The target is an acylphosphatase from Chloroflexota.

Target sequence: MKTVELTVRGRVQGVGFRIFVAMTADRLKISGWVKNLPDGSVQIRATAPRLVIDELITAIGVGPRGSRVEQVETRKQKTPGNLPGGFEIRQGFAIAEFRDGGDG

Starting nanobody (VHH), numbered sequentially along the chain: QVQLVESGGALVQPGGSLRLSCAASGFTLGNVLMRWYRQAPGKEREWVAGFNTGDGTTDYEDSVKGRFTISRDDARNTVYLQMNSLKPEDTAVYYCAKTELSDKGINKEYWGQGTQVTVSS

Co-folded model of the target and the binder:
């Protein structure tokens, strides 16, 4: 089992990308999650055998119709001792990031 | 306010068929991820089938492909899981779940209470 963090950049928000990732991960039996980041990228945490993670990365490079994947960054992560039972779509931004203290 | 209620679970003989229903209230079935899971006694919950209501895409766990089919009835705001050629290995509590995506990046996941399917001679 390997755990990776993927950061996917391009036209990947607002195009059904998170659902595409979750459905792919369900089929591949990958544990983890996916979320939108404030910079327009999509972040994925995936725990699976290495060959399964490679299959996920290949699918992400194609993406759903309407997306355009320009970059996939991979970072190795420590596998958590308590694995989730499936694949989750998580909250994107923290609510605090939308506070209007800086705006006004 | 958002609720999912599964129904249709029963005791059936091997080779039989059942149709499970997942009735949704408090939202419409547009642009969401609907999933079916199952959990047999003493086992981990496993994914069975998924349905992207935005583009109509469905997918299934390998052991149920060709036997299980997801469908929906928008007028009744309900998702179905048609289960054919049932095997003892399909015995489990079946759950539906909904993940709704927000443009603000806040996602909500909703679960039903489950419905028992038992396949036994």
């Amino acid at each position: 089992m390997k755990t990776v963090e993927l950061t996917v950049r391009g036209r990947v928000q607002g195009v059904g990308f998170r659902i595409f990732v979750a459905m792919t991960a369900d089929r591949l039996k990958i544990s983890g999650w996916v979320k939108n980041l404030p910079d327009g990228s999509v972040q994925i945490r995936a725990t699976a055998p290495r060959l399964v993670i490679d299959e996920l990365i290949t699918a992400i490079g194609v993406g759903p119709r309407g997306s355009r994947v320009e970059q996939v960054e991979t970072r190795k992560q420590k596998t958590p001792g308590n694995l989730p039972g499936g694949f989750e779509i998580r909250q994107g931004f923290a609510i605090a990031e939308f506070r209007d203290g800086g705006d006004g | 306010q958002v609720q999912l209620v599964e129904s249709g679970g029963a005791l059936v003989q091997p080779g039989g068929s059942l149709r499970l229903s997942c009735a949704a209230s408090g939202f419409t079935l547009g642009n969401v991820l609907m999933r079916w899971y199952r959990q047999a006694p003493g086992k981990e919950r496993e994914w069975v089938a998924g349905f992207n209501t935005g583009d109509g895409t469905t997918d299934y766990e390998d052991s149920v492909k060709g036997r299980f089919t997801i469908s929906r009835d928008d007028a009744r705001n309900t998702v179905y899981l048609q289960m054919n050629s049932l095997k003892p290995e399909d015995t489990a509590v079946y759950y539906c779940a909904k993940t709704e995506l927000s443009d603000k990046g806040i996602n909500k996941e909703y679960w039903g209470q489950g419905t028992q399917v038992t396949v036994s001679s």

All structures and binding effects described here are computed predictions, and none has been measured.

## Round 1: E100D and K104R

The CDR3 substitutions E100D and K104R are together expected to enhance affinity. Neither acid at binder position 100 touches the target steadily, and position 104 merely trades a glancing contact with target Phe93 for others with Gln91 and Ile95. The benefit may be indirect, since binder Asp103 now forms a salt bridge with target Arg18 and both hydrogen-bonds to and rests against Asn36. Neither substitution can be credited alone, and both pass into the parent, the best design so far.

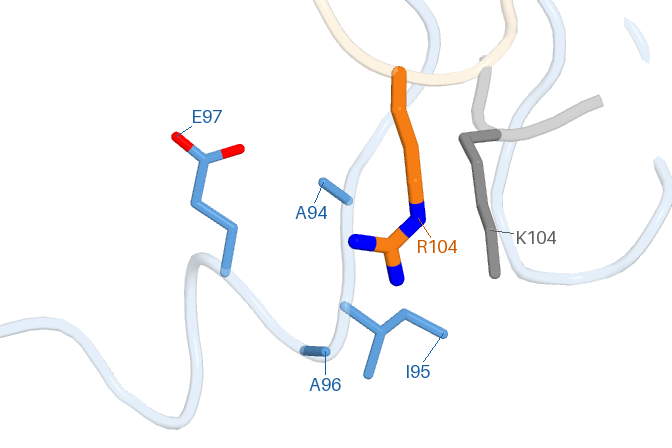
K104R near target Ala94, Ile95, Ala96 and Glu97, with the old side chain in gray, the new one in orange and target residues in blue. Only one of the repeated predictions is pictured each time, with dashes for its possible hydrogen bonds; some don't hold up in repeat predictions, and the text doesn't count them.

## Round 2: R104K and G105V

With R104K and G105V in CDR3, the modelled interface deteriorates. The restored lysine finds no steady partner, and Val105 only grazes target Gln91, where glycine makes a backbone hydrogen bond. Binder Asp103 also moves its packing from target Asn36 to Gln91. A branched valine may restrict a backbone shape that glycine allows, although the pair does not isolate this effect. The parent is retained.

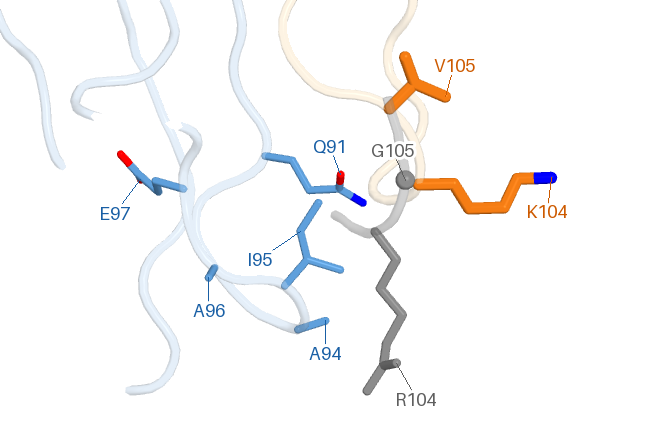
R104K and G105V beside target Gln91 and Ala94 to Glu97.

## Round 3: L33Y

L33Y, in CDR1, is expected to enhance affinity. Leucine lies against Ile19 and Met23 on a target helix; tyrosine keeps both contacts, adds Ala22 and hydrogen-bonds to Asp26. Its ring and hydroxyl appear well matched to a nonpolar patch bordered by an acid. Elsewhere, binder Asp59 gains packing against target Met23, while binder Asp103 loses its packing against target Asn36. This variant becomes the parent.

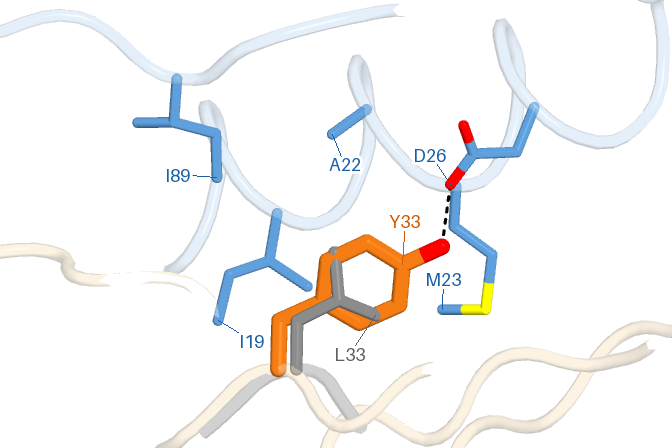
L33Y among target Ile19, Ala22, Met23, Asp26 and Ile89.

## Round 4: Y33M and R104N

Combining Y33M with R104N is expected to reduce affinity sharply. Methionine still covers target Ile19, Ala22 and Met23 but cannot donate the hydrogen bond to Asp26. Binder Arg104 lies against target Arg99 in the parent, whereas Asn104 only brushes target Gln91. The nanobody also shifts, and its Asp59 loses contact with target Met23. Either substitution could be responsible, and neither is kept.

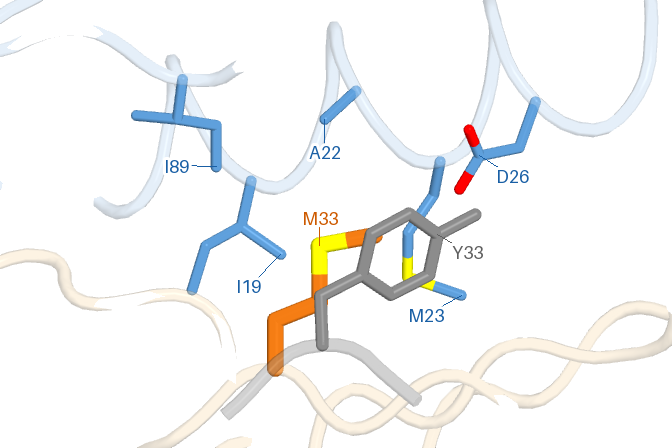
Y33M with target Ile19, Ala22, Met23, Asp26 and Ile89.

## Round 5: Y33F and D103R

When Y33F accompanies D103R, the modelled interface deteriorates severely, and the nanobody can no longer be placed reliably. Phenylalanine lacks the hydroxyl that bonds to target Asp26, while D103R reverses the charge that pairs with target Arg18. Both are plausible causes, but their shares cannot be separated. The parent stands.

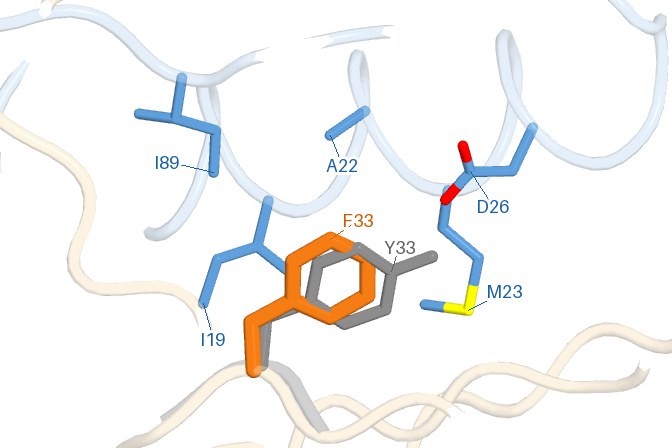
Y33F laid onto the parent's pose, near target Ile19, Ala22, Met23 and Asp26.

## Round 6: N107Y

The CDR3 substitution N107Y is expected to reduce affinity greatly. In the parent, Asn107 sits against target Glu88 and hydrogen-bonds to it. The variant has no dependable bound structure, so the tyrosine's contacts are unknown; its ring may be unable to reproduce the short polar reach of the amide. Asn107 is retained.

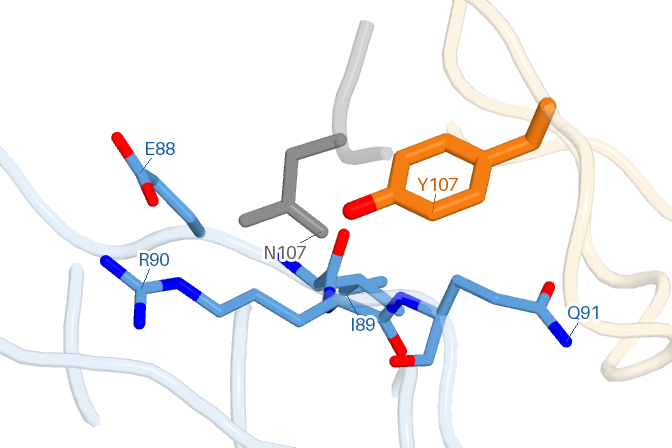
N107Y overlaid on the parent's pose, beside target Glu88 to Gln91.

## Round 7: S102L

S102L, also in CDR3, leaves predicted affinity essentially unchanged. Serine just reaches target Gln91, and leucine adds only an equally faint contact with Arg18. The position seems too peripheral for extra hydrophobic surface to help, and the parent keeps Ser102.

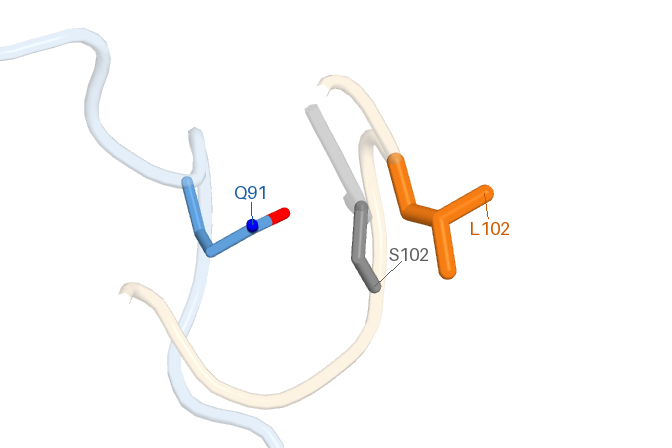
S102L next to target Gln91.

## Round 8: T57W and N107W

With T57W in CDR2 and N107W in CDR3, the modelled interface deteriorates markedly. The parent's Thr57 rests on target Met23, and its Asn107 bonds to target Glu88. Two large indoles may be hard to accommodate at these sites, but no trustworthy complex emerges to show how either would sit. Both are discarded.

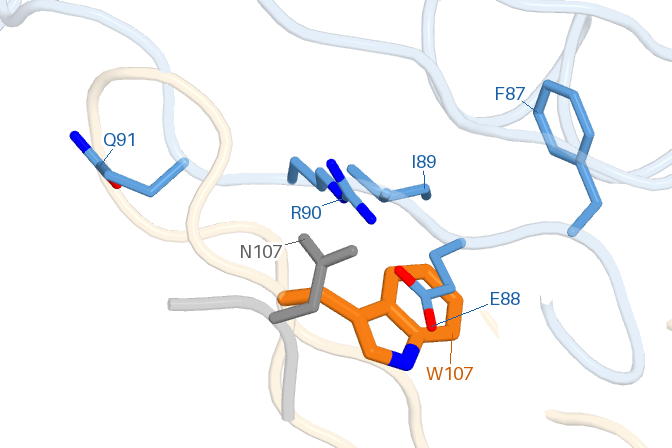
N107W placed on the parent's pose, alongside target Phe87 to Gln91.

## Round 9: G50N

G50N, in CDR2, is expected to reduce affinity substantially. Binder Gly50 makes only marginal contact with target Met23, yet with asparagine the binding orientation becomes uncertain. Glycine may matter here for the room it leaves beside the target helix, and it stays in the parent.

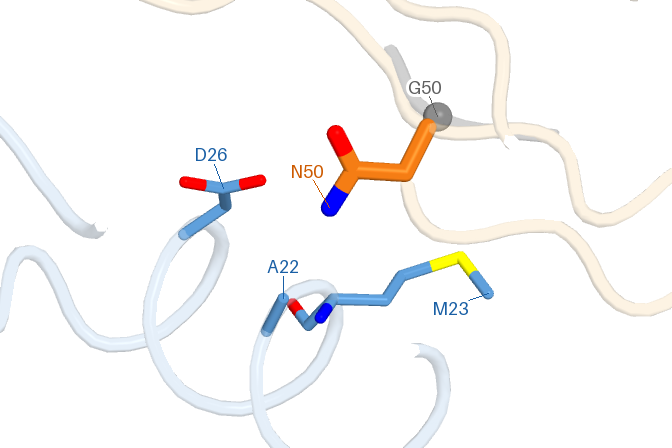
G50N laid onto the parent's pose, facing target Ala22, Met23 and Asp26.

## Round 10: G105S

After G105S in CDR3, the modelled interface deteriorates sharply, leaving no well-defined binding mode. Gly105 only skims target Gln91 in this parent, so direct contacts do not explain the size of the effect. A need for glycine's backbone freedom or small size would fit both this result and the valine variant of round 2. The parent is unchanged.

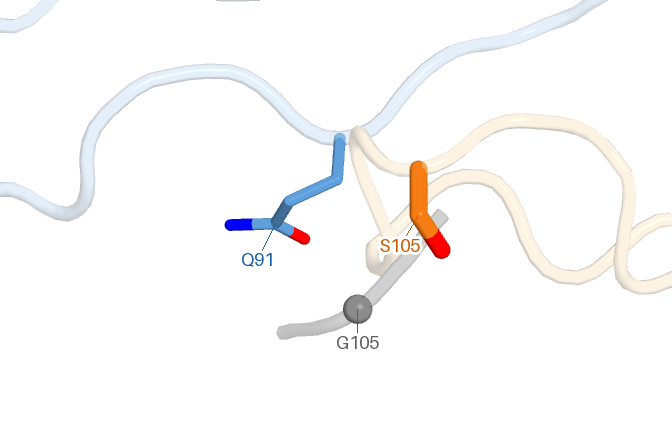
G105S superimposed on the parent's pose, near target Gln91.

## Round 11: Y33P

Y33P is expected to reduce affinity severely. Proline has neither the reach of the ring that covers target Ile19, Ala22 and Met23 nor a hydroxyl for Asp26, and it may also distort the CDR1 backbone. The variant cannot be positioned with confidence and is dropped.

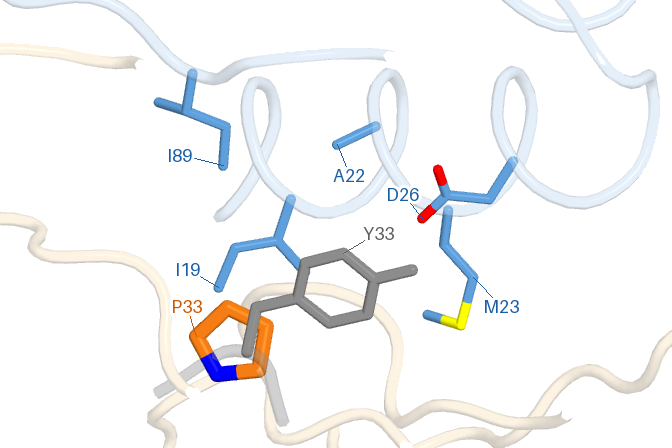
Y33P overlaid on the parent's pose, with target Ile19, Ala22, Met23 and Asp26.

## Round 12: N107W

With N107W alone, the modelled interface deteriorates. Tryptophan still lies against target Glu88 but loses the hydrogen bond. Binder Leu101 also loses its backbone hydrogen bond to target Arg18, and new packing of binder Tyr33 against target Asp26 apparently does not compensate. The penalty is milder than in round 8, suggesting that T57W contributes there. It is also milder than that of the smaller tyrosine, so bulk alone cannot explain position 107. The parent keeps asparagine.

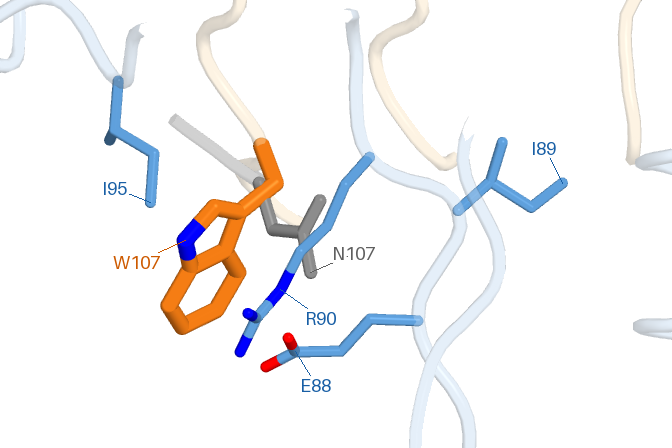
N107W near target Glu88, Ile89, Arg90 and Ile95, with the parent laid onto the variant's pose.

## Round 13: R35D

The CDR1 substitution R35D is expected to reduce affinity greatly. Binder Arg35 links two parts of the target, through a salt bridge to helix residue Asp26 and a hydrogen bond to the backbone of strand residue Phe87. Aspartate would probably forfeit both and repel Asp26. No reliable complex is predicted, and Arg35 stays.

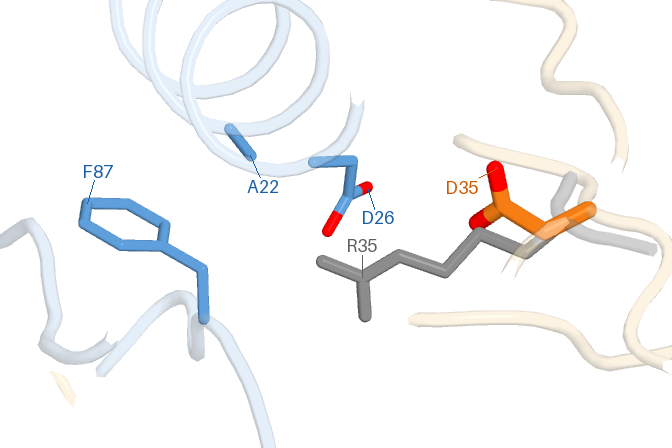
R35D placed on the parent's pose, near target Ala22, Asp26 and Phe87.

## Round 14: D59G and D103E

Pairing D59G in CDR2 with D103E in CDR3 makes the modelled interface deteriorate severely. Gly59 gives up the salt bridge and packing with target Arg27 and scarcely reaches Met23. Glu103 keeps the backbone hydrogen bond to target Gln91 and leans on Phe93, but lacks the salt bridge to Arg18 despite its conserved charge. Losing two ion pairs probably outweighs the packing that binder Tyr33 gains on target Asp26, though the individual costs are unresolved. Neither substitution is kept.

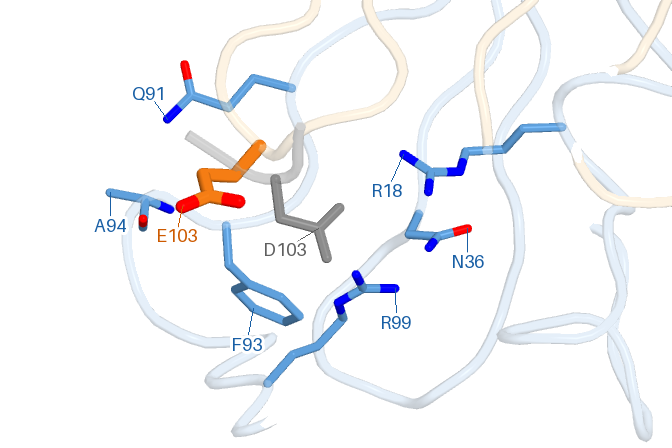
D103E among target Arg18, Asn36, Gln91 and Phe93.

## Round 15: Y33G and T99Y

Together, Y33G and T99Y are expected to reduce affinity sharply. Glycine removes the side chain that covers the target helix and bonds to its Asp26, while tyrosine may crowd the site where CDR3 residue Thr99 meets target Ile89. With two changes and no credible bound arrangement, neither explanation can be singled out. The parent remains.

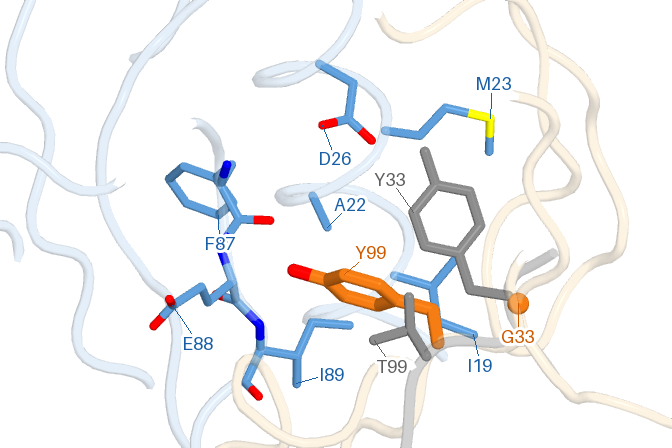
Y33G and T99Y laid onto the parent's pose, with target Ile19, Met23, Asp26 and Phe87 to Ile89.

## Round 16: L101V

With L101V in CDR3, the modelled interface improves. Valine preserves leucine's packing against target Ile19 and Ile89 and its backbone hydrogen bond to Arg18, so the contacts at this position do not explain the gain. Binder Asp103, however, now rests against target Phe93, suggesting that the shorter side chain lets the loop settle more favorably. Val101 is carried into the new parent.

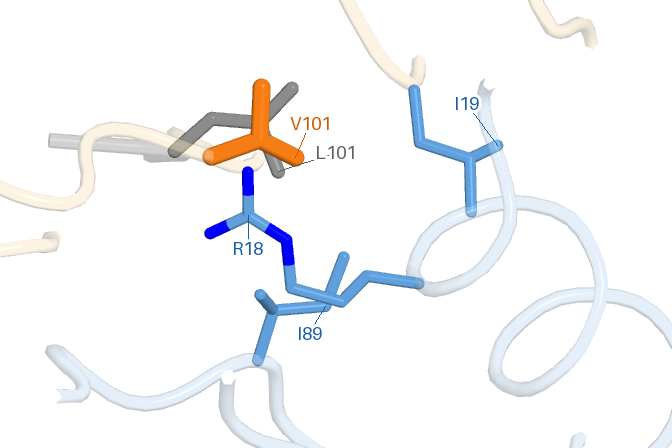
L101V beside target Arg18, Ile19 and Ile89.

## Round 17: N107D

N107D is expected to reduce affinity markedly. In the current parent, Asn107 hydrogen-bonds to the backbone of target Arg90; aspartate instead forms a salt bridge with Arg18, and the nanobody moves. Binder Asp59 loses its packing on target Met23, and binder Asp103 its hydrogen bond to target Asn36. These losses seem to outweigh both the new ion pair and the separation of binder Lys65 from the like-charged target Arg27. The substitution is rejected.

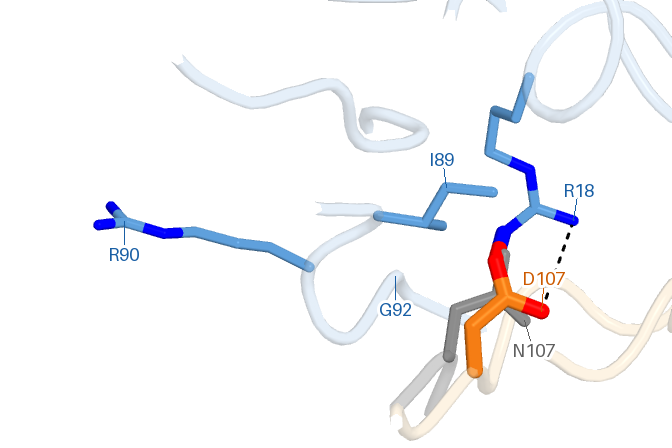
N107D near target Arg18, Ile89, Arg90 and Gly92, with the parent laid onto the variant's pose.

## Round 18: D59Q and T99F

On introducing D59Q and T99F, the modelled interface deteriorates greatly, and the nanobody's placement becomes unreliable. Neutral glutamine cannot keep the salt bridge to target Arg27, and phenylalanine may be too large for threonine's place against target Ile89. Either or both could account for the outcome, and the parent is retained.

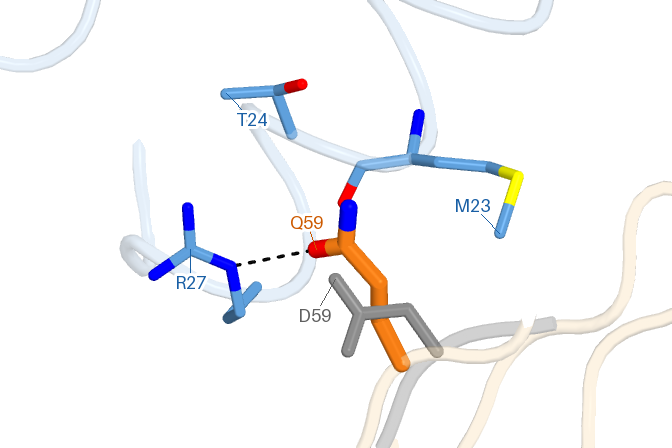
D59Q beside target Met23, Thr24 and Arg27.

## Round 19: R35E

R35E is expected to reduce affinity severely. As with aspartate in round 13, no convincing complex is obtained. The extra methylene offers no rescue, which suggests that an acid of either length is a poor replacement for the arginine bridging target Asp26 and the Phe87 backbone. The parent keeps Arg35.

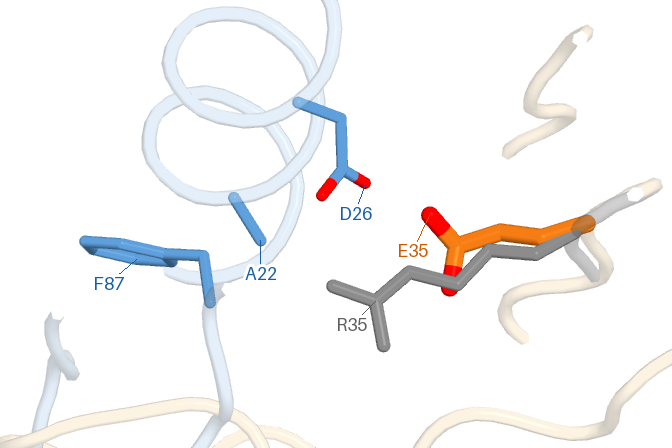
R35E overlaid on the parent's pose, near target Ala22, Asp26 and Phe87.

## The final design and the target's preferences

The best design overall is that of round 16, carrying L33Y, E100D, L101V and K104R. Its interface is modelled with confidence, and its predicted binding is far better than that of the starting nanobody.

Final sequence: QVQLVESGGALVQPGGSLRLSCAASGFTLGNVYMRWYRQAPGKEREWVAGFNTGDGTTDYEDSVKGRFTISRDDARNTVYLQMNSLKPEDTAVYYCAKTDVSDRGINKEYWGQGTQVTVSS

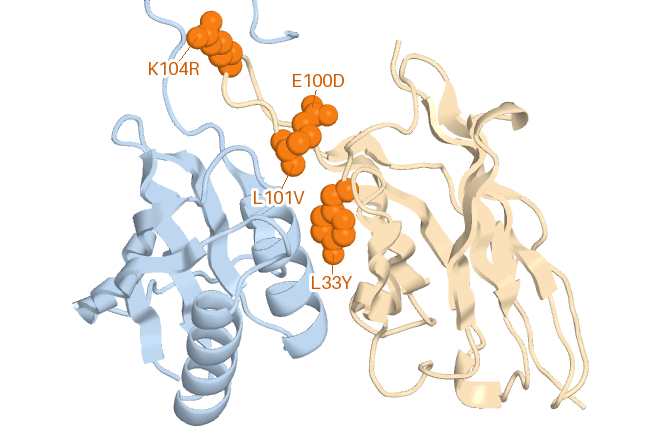
The whole final complex, with the target in pale blue, the binder in pale orange and side chains that differ from the start as orange spheres.

The predictions favor a binder that covers the target's nonpolar Ile19, Ala22, Met23 and Ile89 while pairing with the charges around them. Tyrosine is the preferred residue tried at binder position 33, offering a ring for the helix and a hydroxyl for target Asp26. Compact side chains complete the cover, with valine preferred to leucine at 101, Thr99 against target Ile89 and Asn52 against target Ile19.

Around this patch, the favored arrangement has binder Arg35 and Trp47 engaging target Asp26, and the binder acids Asp59, Glu61 and Asp103 meeting target Arg27, Lys29 and Arg18, respectively. The neutral amide of binder Asn107 bonds to the target's Arg90 backbone, and glycine is favored at binder positions 50 and 105. Support for Asp59, Thr99 and Asp103 comes from their contacts and from paired substitutions only, while Trp47, Asn52 and Glu61 are never varied.

On the binder, the predictions argue against an acid at 35, proline at 33, the side chains tried at either glycine, and an aromatic or aspartate at 107. More tentatively, they disfavor aromatics at 57 or 99 and replacement of the aspartates at 59 and 103.